Biochemist: What is the target?

Structural biologist: A DUF3304 domain-containing protein from Gammaproteobacteria, possibly just one domain of it. The site spans several strands and neighbouring loops, mixing aromatic and charged side chains. All structures and binding effects here are computed predictions, not experimental findings.

Biochemist: The target sequence is: MFNIGFVLYTPGDEPGSLNAKWCHPFFSKGVYGTGKATGGPAQGYTGTYQIRYFDKGGAEVGGFELEIKKVGDYYELAWIDNGEIMDRGIGMEVAEGLAAGWRRVSDTPPQTFETQE

The starting nanobody, numbered sequentially along its chain, is: QVQLVESGGGLVQAGGSLRLSCAVSGRLLSIYGIGWFRQAPGKEREFVAGIRYFGDDTYVADSAKGRFTISRDNAKNSVYLQMDSLKPEDTALYYCAAKTSYRGGGWLDVSAMDYWGQGTQVTVSS

This is the structural model for those sequences.
């Protein structure tokens, strides 16, 4: 199973807000979740947001500080919880919004145990 | 912010099998890993098996290697411990726990876990 997620941000109804459509193979069995980012810049994507993510049934399954930074032609993204970066991504502006791929920042596997795979 | 509920414990004869379940709810995107731990009477809580939440890596303690298998069903937000070839020394209260903190070293240490279930009893008769 792929350990990679994807999200499309589109401008929300209020300045500084984004709507999100997201998926990750470990959570999304072919169905997208939703999300709402607030507190960002009135224009453009670069800035800091508070983002909430919901599953297909509307249950909130995550909340992060979201940083979006333009780096030359593309964007770098970080999802932060309690001061720690949980996920990192890169994004491309498209006609509908900002599309980004993301991955969870992982712990190093323990050295004292063997995998069962 | 994360709730874990164990089930599937019980009494089983030596050599038998049992499957434990851990139902996970809440802020699932905050989880780095889920581990199974056990505590026998008069002993310290110890690691049994673990699974990375964003990944397929699994780990099993030496005492359970070849007998226990950890797995998950993402559609049910559940983690399982299949226990085969059970021995009387496997008798313990079994807990599932979640690591949601990136800091704190290895995710397999009791001290690294942020949320704990209430436990389910496994008793293996000789």
């Amino acid at each position: 199973m792929f350990n990679i997620g994807f999200v499309l941000y589109t401008p929300g109804d209020e300045p500084g807000s984004l709507n999100a459509k997201w998926c990750h193979p470990f959570f999304s069995k072919g169905v997208y979740g939703t999300g709402k980012a607030t507190g960002g810049p009135a224009q453009g994507y670069t800035g800091t947001y508070q983002i909430r993510y919901f599953d297909k049934g509307g249950a909130e399954v995550g909340g992060f500080e979201l940083e979006i930074k333009k780096v030359g032609d593309y964007y770098e993204l970080a999802w932060i919880d309690n001061g720690e970066i949980m996920d990192r991504g890169i994004g491309m502006e498209v006609a509908e919004g900002l599309a980004a791929g993301w991955r969870r920042v992982s712990d190093t596997p323990p050295q004292t145990f063997e995998t069962q795979e | 912010q994360v709730q874990l509920v164990e089930s599937g414990g019980g009494l089983v004869q030596a050599g038998g099998s049992l499957r434990l379940s851990c139902a996970v709810s809440g802020r699932l995107l905050s989880i780095y890993g889920i581990g199974w731990f056990r505590q026998a009477p008069g002993k310290e809580r110890e690691f049994v098996a673990g699974i990375r939440y964003f990944g397929d890596d699994t780990y099993v303690a030496d005492s359970a290697k070849g007998r226990f298998t950890i797995s998950r069903d993402n559609a049910k937000n559940s983690v399982y411990l299949q226990m085969d070839s059970l021995k009387p020394e496997d008798t313990a209260l079994y807990y599932c726990a979640a690591k949601t903190s990136y800091r704190g070293g290895g995710w397999l240490d009791v001290s690294a876990m942020d949320y704990w279930g209430q436990g389910t009893q496994v008793t293996v008769s000789s």

The starting design is our first reference. Its CDR2 Phe54 lies against target His24, Phe27, Trp102 and Arg104, and its CDR3 Tyr102 against target Ser106 and Asp107. Does F54N/Y102L improve complementarity?

Structural biologist: No, predicted binding worsens, and no reliable pose emerges. Losing two aromatic rings may cost too much contact, but their effects can't be separated.

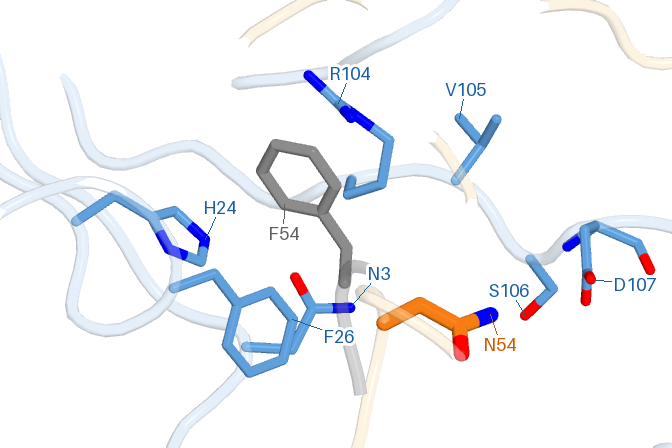
F54N near target His24 and Arg104, with the old side chain gray, the new one orange and target residues blue. Each close-up shows one of several predicted models, with close polar atoms joined by dashes; the text counts only contacts that most of the models share.

Biochemist: Binder Ser30, in CDR1, grazes target Asp81, Met86 and Arg104. Does S30D give the target a stronger partner?

Structural biologist: No, a weaker one is predicted. The new carboxylate sits near target Asp81, and they probably repel.

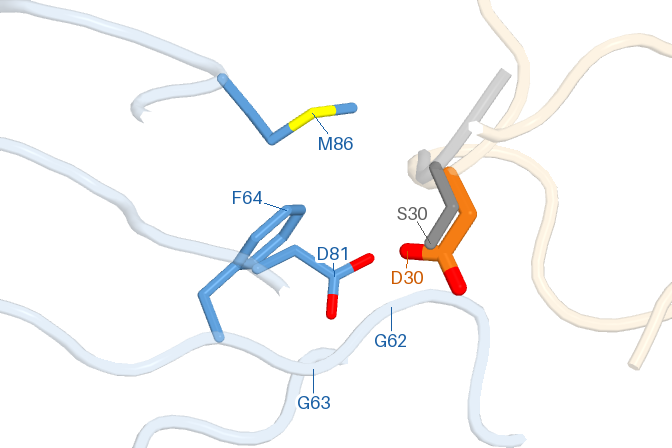
S30D near target Phe64, Asp81 and Met86.

Biochemist: Beside binder Phe54 and its aromatic contacts, Gly55 skims target Asn3 and Phe26. Does F54Y/G55D do anything to binding?

Structural biologist: Yes, it weakens it in the model. Tyr54 reaches the backbone of target Asp107 but loses target His24 and Trp102, while Asp55 adds little. The ring seems displaced, through either edit.

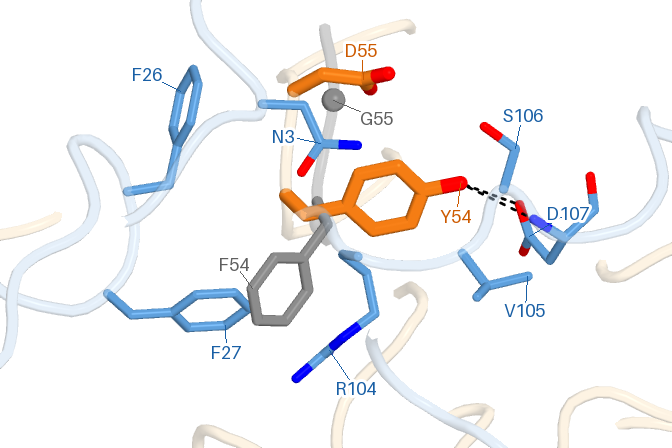
F54Y/G55D near target Phe26, Phe27 and Asp107.

Biochemist: Binder Asp57, unlike Phe54, has no steady target contact. Does F54Y/D57T improve the fit?

Structural biologist: No, predicted binding worsens greatly, with no dependable pose. Tyr54 is common to this variant and the previous one, so its hydroxyl is suspect, though never tested alone.

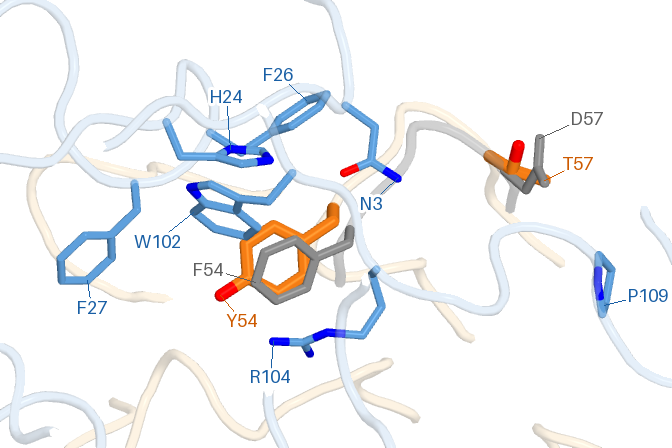
F54Y/D57T near target His24, Phe27 and Trp102.

Biochemist: Binder Leu29, in CDR1, nestles among target Trp22, Phe27, Tyr53, Val61, Gly62 and Phe64. Does L29W/F54S, which also removes the ring at 54, make a stronger partner?

Structural biologist: No, a far weaker one is expected, and its placement is uncertain. Tryptophan may crowd that pocket while serine leaves a gap at 54.

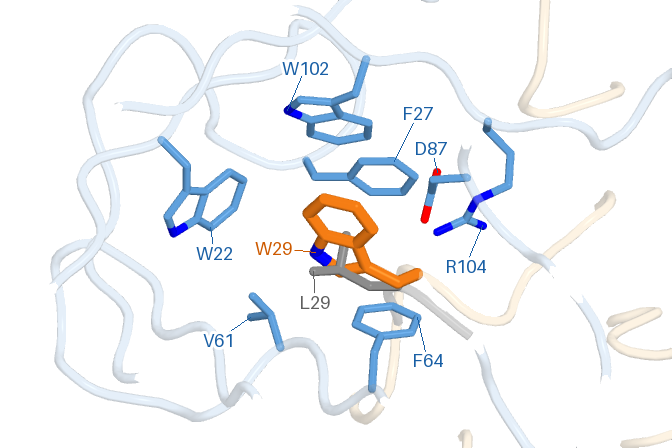
L29W near target Trp22, Phe27 and Phe64.

Biochemist: Binder Leu29 also hydrogen-bonds through its backbone to target Val61 and Arg104. Does L29Y alone affect binding?

Structural biologist: Yes, it weakens predicted binding greatly, leaving no trustworthy pose. The greasy pocket probably can't accommodate tyrosine's length and polar tip.

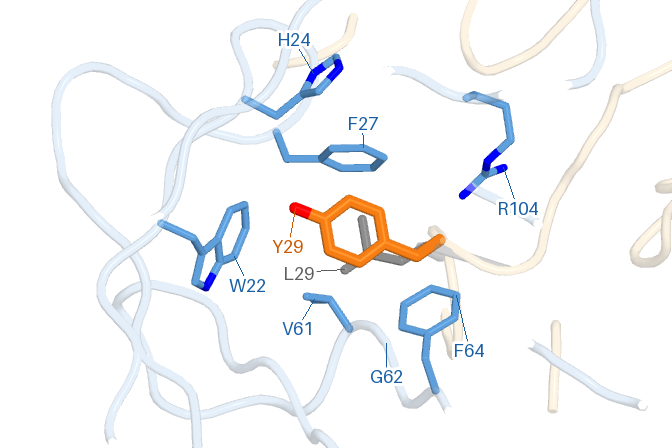
L29Y near target Trp22, Val61 and Phe64.

Biochemist: Back at binder Ser30, with its glancing contacts, does S30N improve complementarity?

Structural biologist: Yes, predicted binding improves greatly, and this becomes the reference. Asn30 hydrogen-bonds to target Asp81 and the backbone of target Gly63, and rests against target Phe64. Asparagine is about aspartate's size, but its neutral amide can donate hydrogen bonds, which likely explains the contrast.

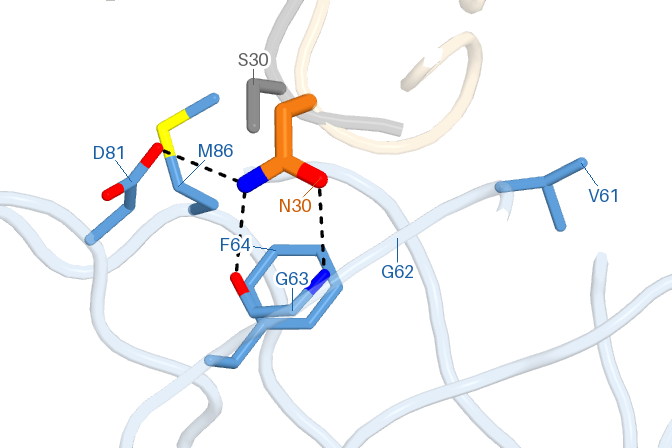
S30N near target Gly63, Phe64 and Asp81.

Biochemist: In this reference, CDR2 Tyr59 leans on target Phe113, and CDR3 Thr100 brushes target Asp81 and Met86. Does Y59L/T100I make a stronger partner?

Structural biologist: No, an equivalent one is predicted, so the reference stays. Leu59 only skims target Gln111 and Thr112, and Ile100 remains marginal. Both positions look peripheral.

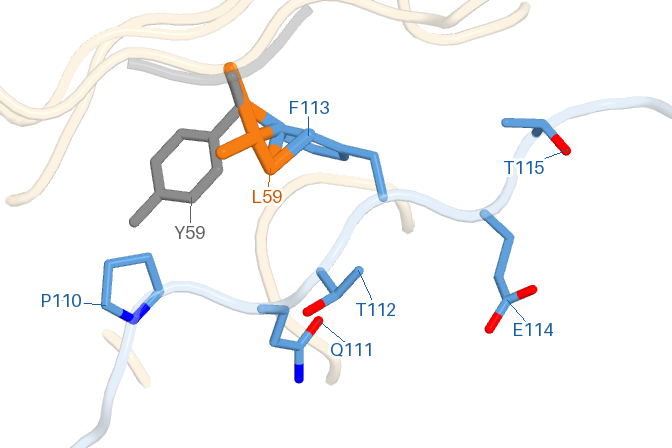
Y59L near target Gln111, Thr112 and Phe113.

Biochemist: Does Y59F, at that same contact with target Phe113, do anything?

Structural biologist: Not really, it's neutral in the model. Binder Phe59 only grazes target Phe113 and Glu114, suggesting that neither the hydroxyl nor close packing matters much here.

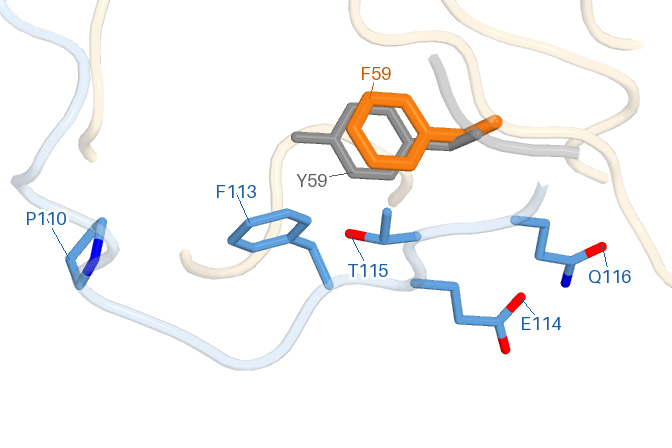
Y59F near target Phe113 and Glu114.

Biochemist: F54W/Y59T changes the binder rings against target His24 and Trp102, and against target Phe113. Does the fit improve?

Structural biologist: No, computed binding worsens. Trp54 keeps its neighbours and adds target Phe26, but loses the backbone hydrogen bond to target Asn3. Thr59 has no lasting contact. Position 59's earlier tolerance points toward the tryptophan, without proving it.

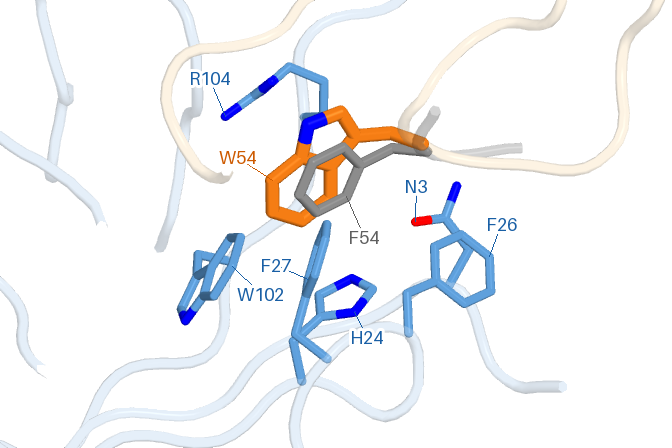
F54W near target Asn3, Phe26 and Trp102.

Biochemist: Binder Asn30 bridges target Gly63 and Asp81, and CDR3 Trp107 touches target Phe113. Does N30R/W107Y give a stronger partner?

Structural biologist: No, a much weaker one is predicted, without a settled pose. Arginine complements target Asp81 in charge but may be too long for this spot. The other edit could also contribute.

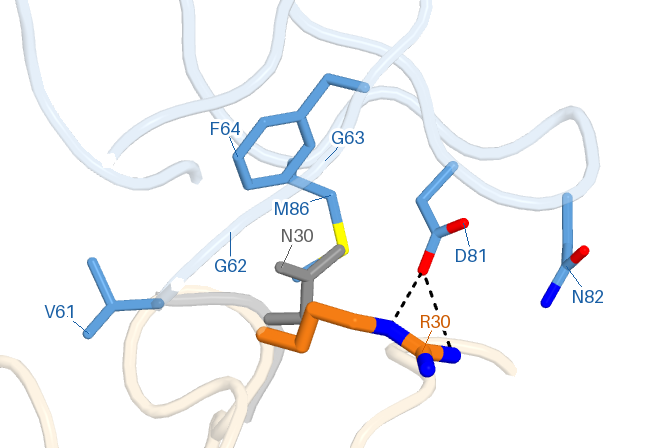
N30R near target Gly63, Phe64 and Asp81.

Biochemist: CDR2 Thr58 has no steady contact, while CDR3 Leu108 meets target Phe113. Does T58L/L108S change binding?

Structural biologist: Not really, the prediction is neutral. Neither new residue engages the target, so that leucine contact seems dispensable.

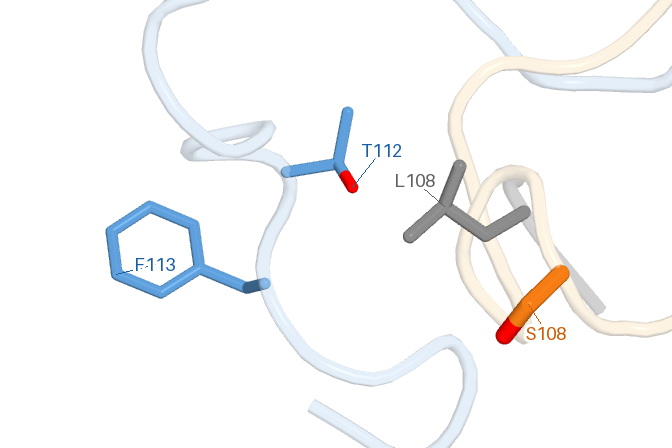
L108S near target Thr112 and Phe113.

Biochemist: CDR1 Arg27 lies along target Val61 and Gly62. Binder Tyr102 now touches target Val105 and hydrogen-bonds through its backbone to target Glu84. Does R27G/Y102W improve complementarity?

Structural biologist: No, modelled binding worsens. Trp102 gains packing and another hydrogen bond with target Glu84, but Gly27 scarcely reaches target Val61. Losing the arginine may outweigh those gains.

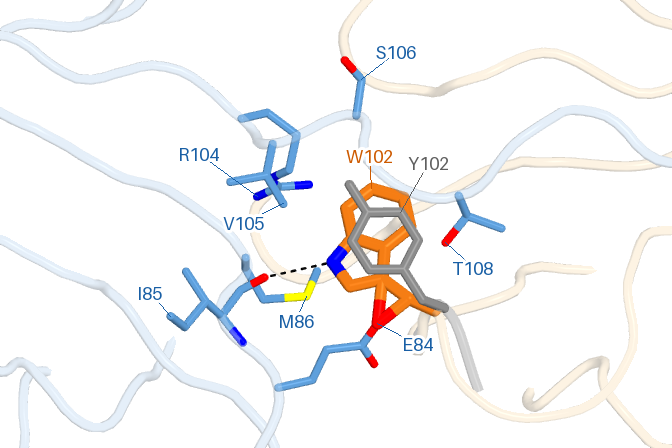
Y102W near target Glu84 and Val105.

Biochemist: Binder Asp114, in CDR3, makes no steady target contact. Does D114S yield a stronger partner?

Structural biologist: Yes, a stronger one is predicted, and it becomes the reference. Ser114 doesn't engage the target either. Elsewhere, binder Tyr32 regains a contact with target Met86 that was lost with S30N, but the contacts don't clearly explain the gain.

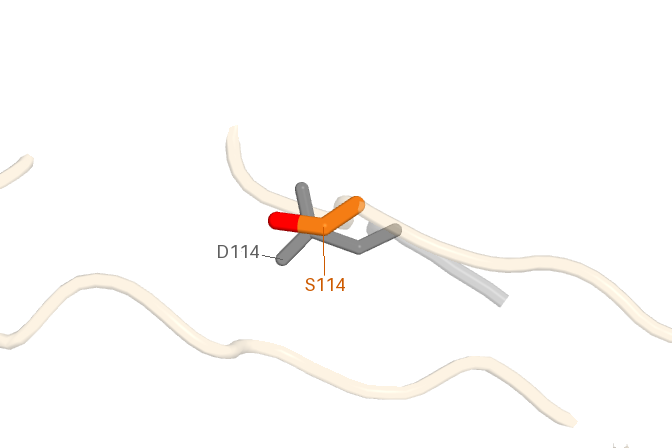
D114S, with no target residue close enough to draw.

Biochemist: CDR1 Tyr32 rests against target Met86 and Arg104, and binder Tyr102 against target Val105. Does Y32E/Y102K do anything to binding?

Structural biologist: Yes, it strengthens it in the model, and both edits enter the reference. Glu32 forms a salt bridge with target Arg104. Lys102 keeps the backbone bond to target Glu84, lies along target Met86 and Val105, and hydrogen-bonds to the latter's backbone. These gains apparently outweigh like charges nearby, target Asp107 for Glu32 and target Arg104 for Lys102. Neither edit can take sole credit.

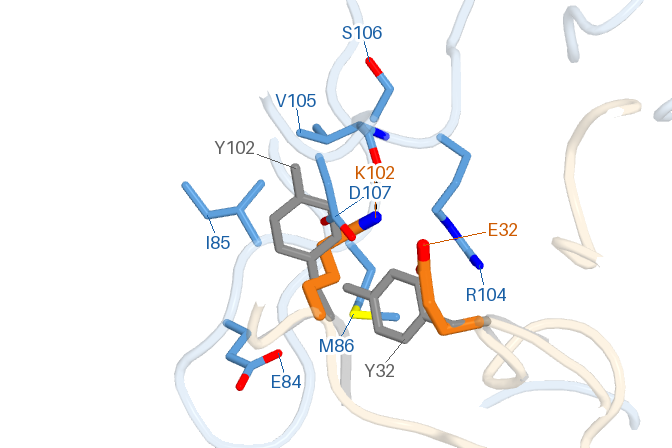
Y32E/Y102K near target Glu84, Met86, Arg104 and Val105.

Biochemist: Binder Trp107 now just brushes target Gln111. Does W107I improve the fit?

Structural biologist: No, predicted binding is about the same, and the reference stays. Ile107 has no persistent contact, so the large ring was probably contributing little.

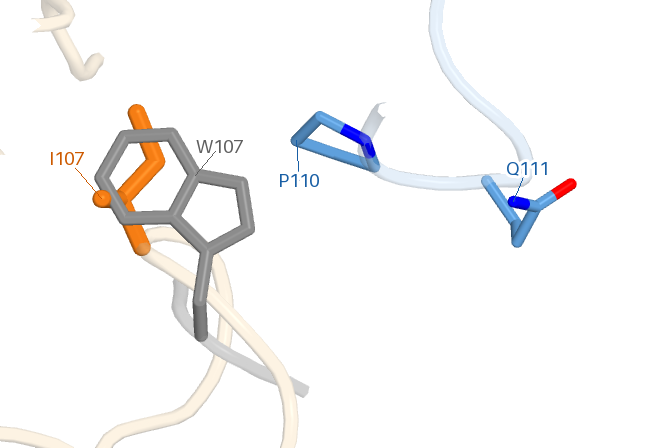
W107I near target Pro110 and Gln111.

Biochemist: Binder Leu29 fills its aromatic pocket, and Asn30 bonds to target Gly63 and Asp81. Does L29F/N30G make a stronger partner?

Structural biologist: No, a far weaker one is expected. Phe29 keeps leucine's contacts, but Gly30 loses both hydrogen bonds. Binder Arg27 abandons its salt bridge with target Glu60 for one with target Asp81. The missing amide is a likely cause, though crowding by phenylalanine can't be excluded.

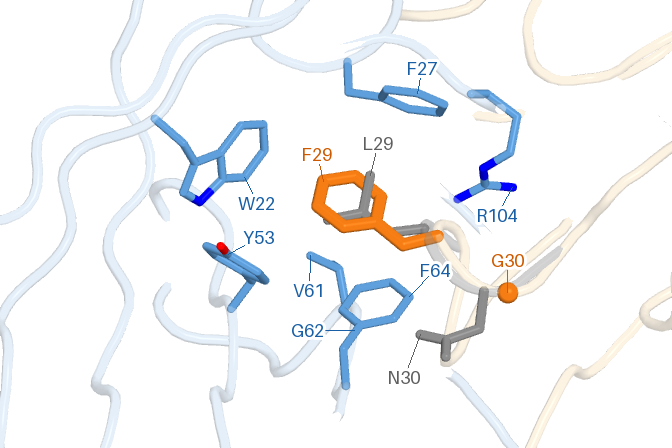
L29F/N30G near target Trp22, Phe27, Val61 and Phe64.

Biochemist: CDR3 Ser101 hydrogen-bonds to target Glu84. Does S101N affect binding?

Structural biologist: Not really, it's predicted to be neutral. Asn101 loses that bond, perhaps cheaply because binder Lys102 and Arg103 also hold target Glu84 in the reference.

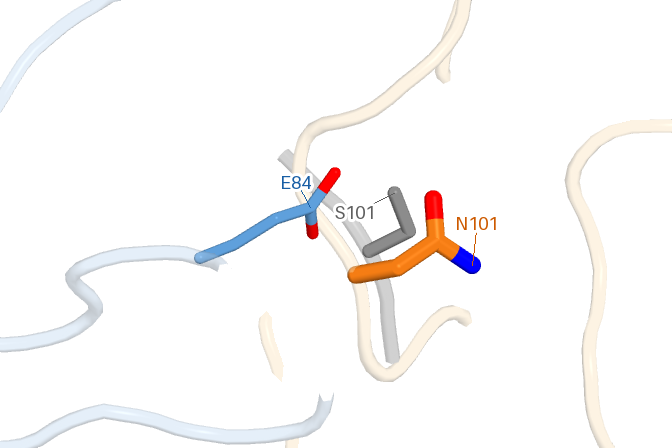
S101N near target Glu84.

Biochemist: Which design is best overall?

Structural biologist: The one carrying S30N/Y32E/Y102K/D114S, predicted to bind far better than the start, with a confidently modelled interface. Its sequence is: QVQLVESGGGLVQAGGSLRLSCAVSGRLLNIEGIGWFRQAPGKEREFVAGIRYFGDDTYVADSAKGRFTISRDNAKNSVYLQMDSLKPEDTALYYCAAKTSKRGGGWLDVSAMSYWGQGTQVTVSS

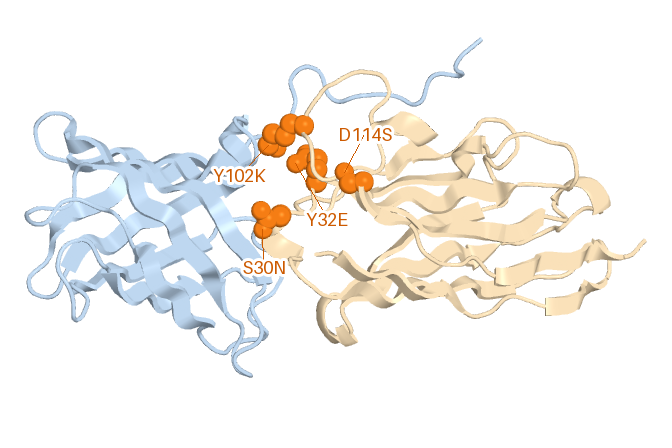
The final complex, with the target pale blue, the binder pale orange and side chains that differ from the start as orange spheres.

Biochemist: So what does this target want from a binder?

Structural biologist: The predictions favor a CDR1 whose backbone pairs with target Val61, with leucine at 29 in the aromatic pocket and asparagine at 30 donating hydrogen bonds to target Gly63 and Asp81. They favor keeping binder Arg27 by target Glu60, and binder Phe54 against target His24, Phe27 and Trp102. Every variant replacing that phenylalanine fares worse, though each carries a second edit.

Around target Glu84 and Arg104, they favor the binder pair Glu32 and Lys102. Serine is preferred to aspartate at binder 114, for unclear reasons, while binder positions 58, 59, 100, 101, 107 and 108 tolerate at least some change. The predictions argue against tyrosine at 29 and an acid at 30, and less certainly against other rings at 29 and arginine or glycine at 30.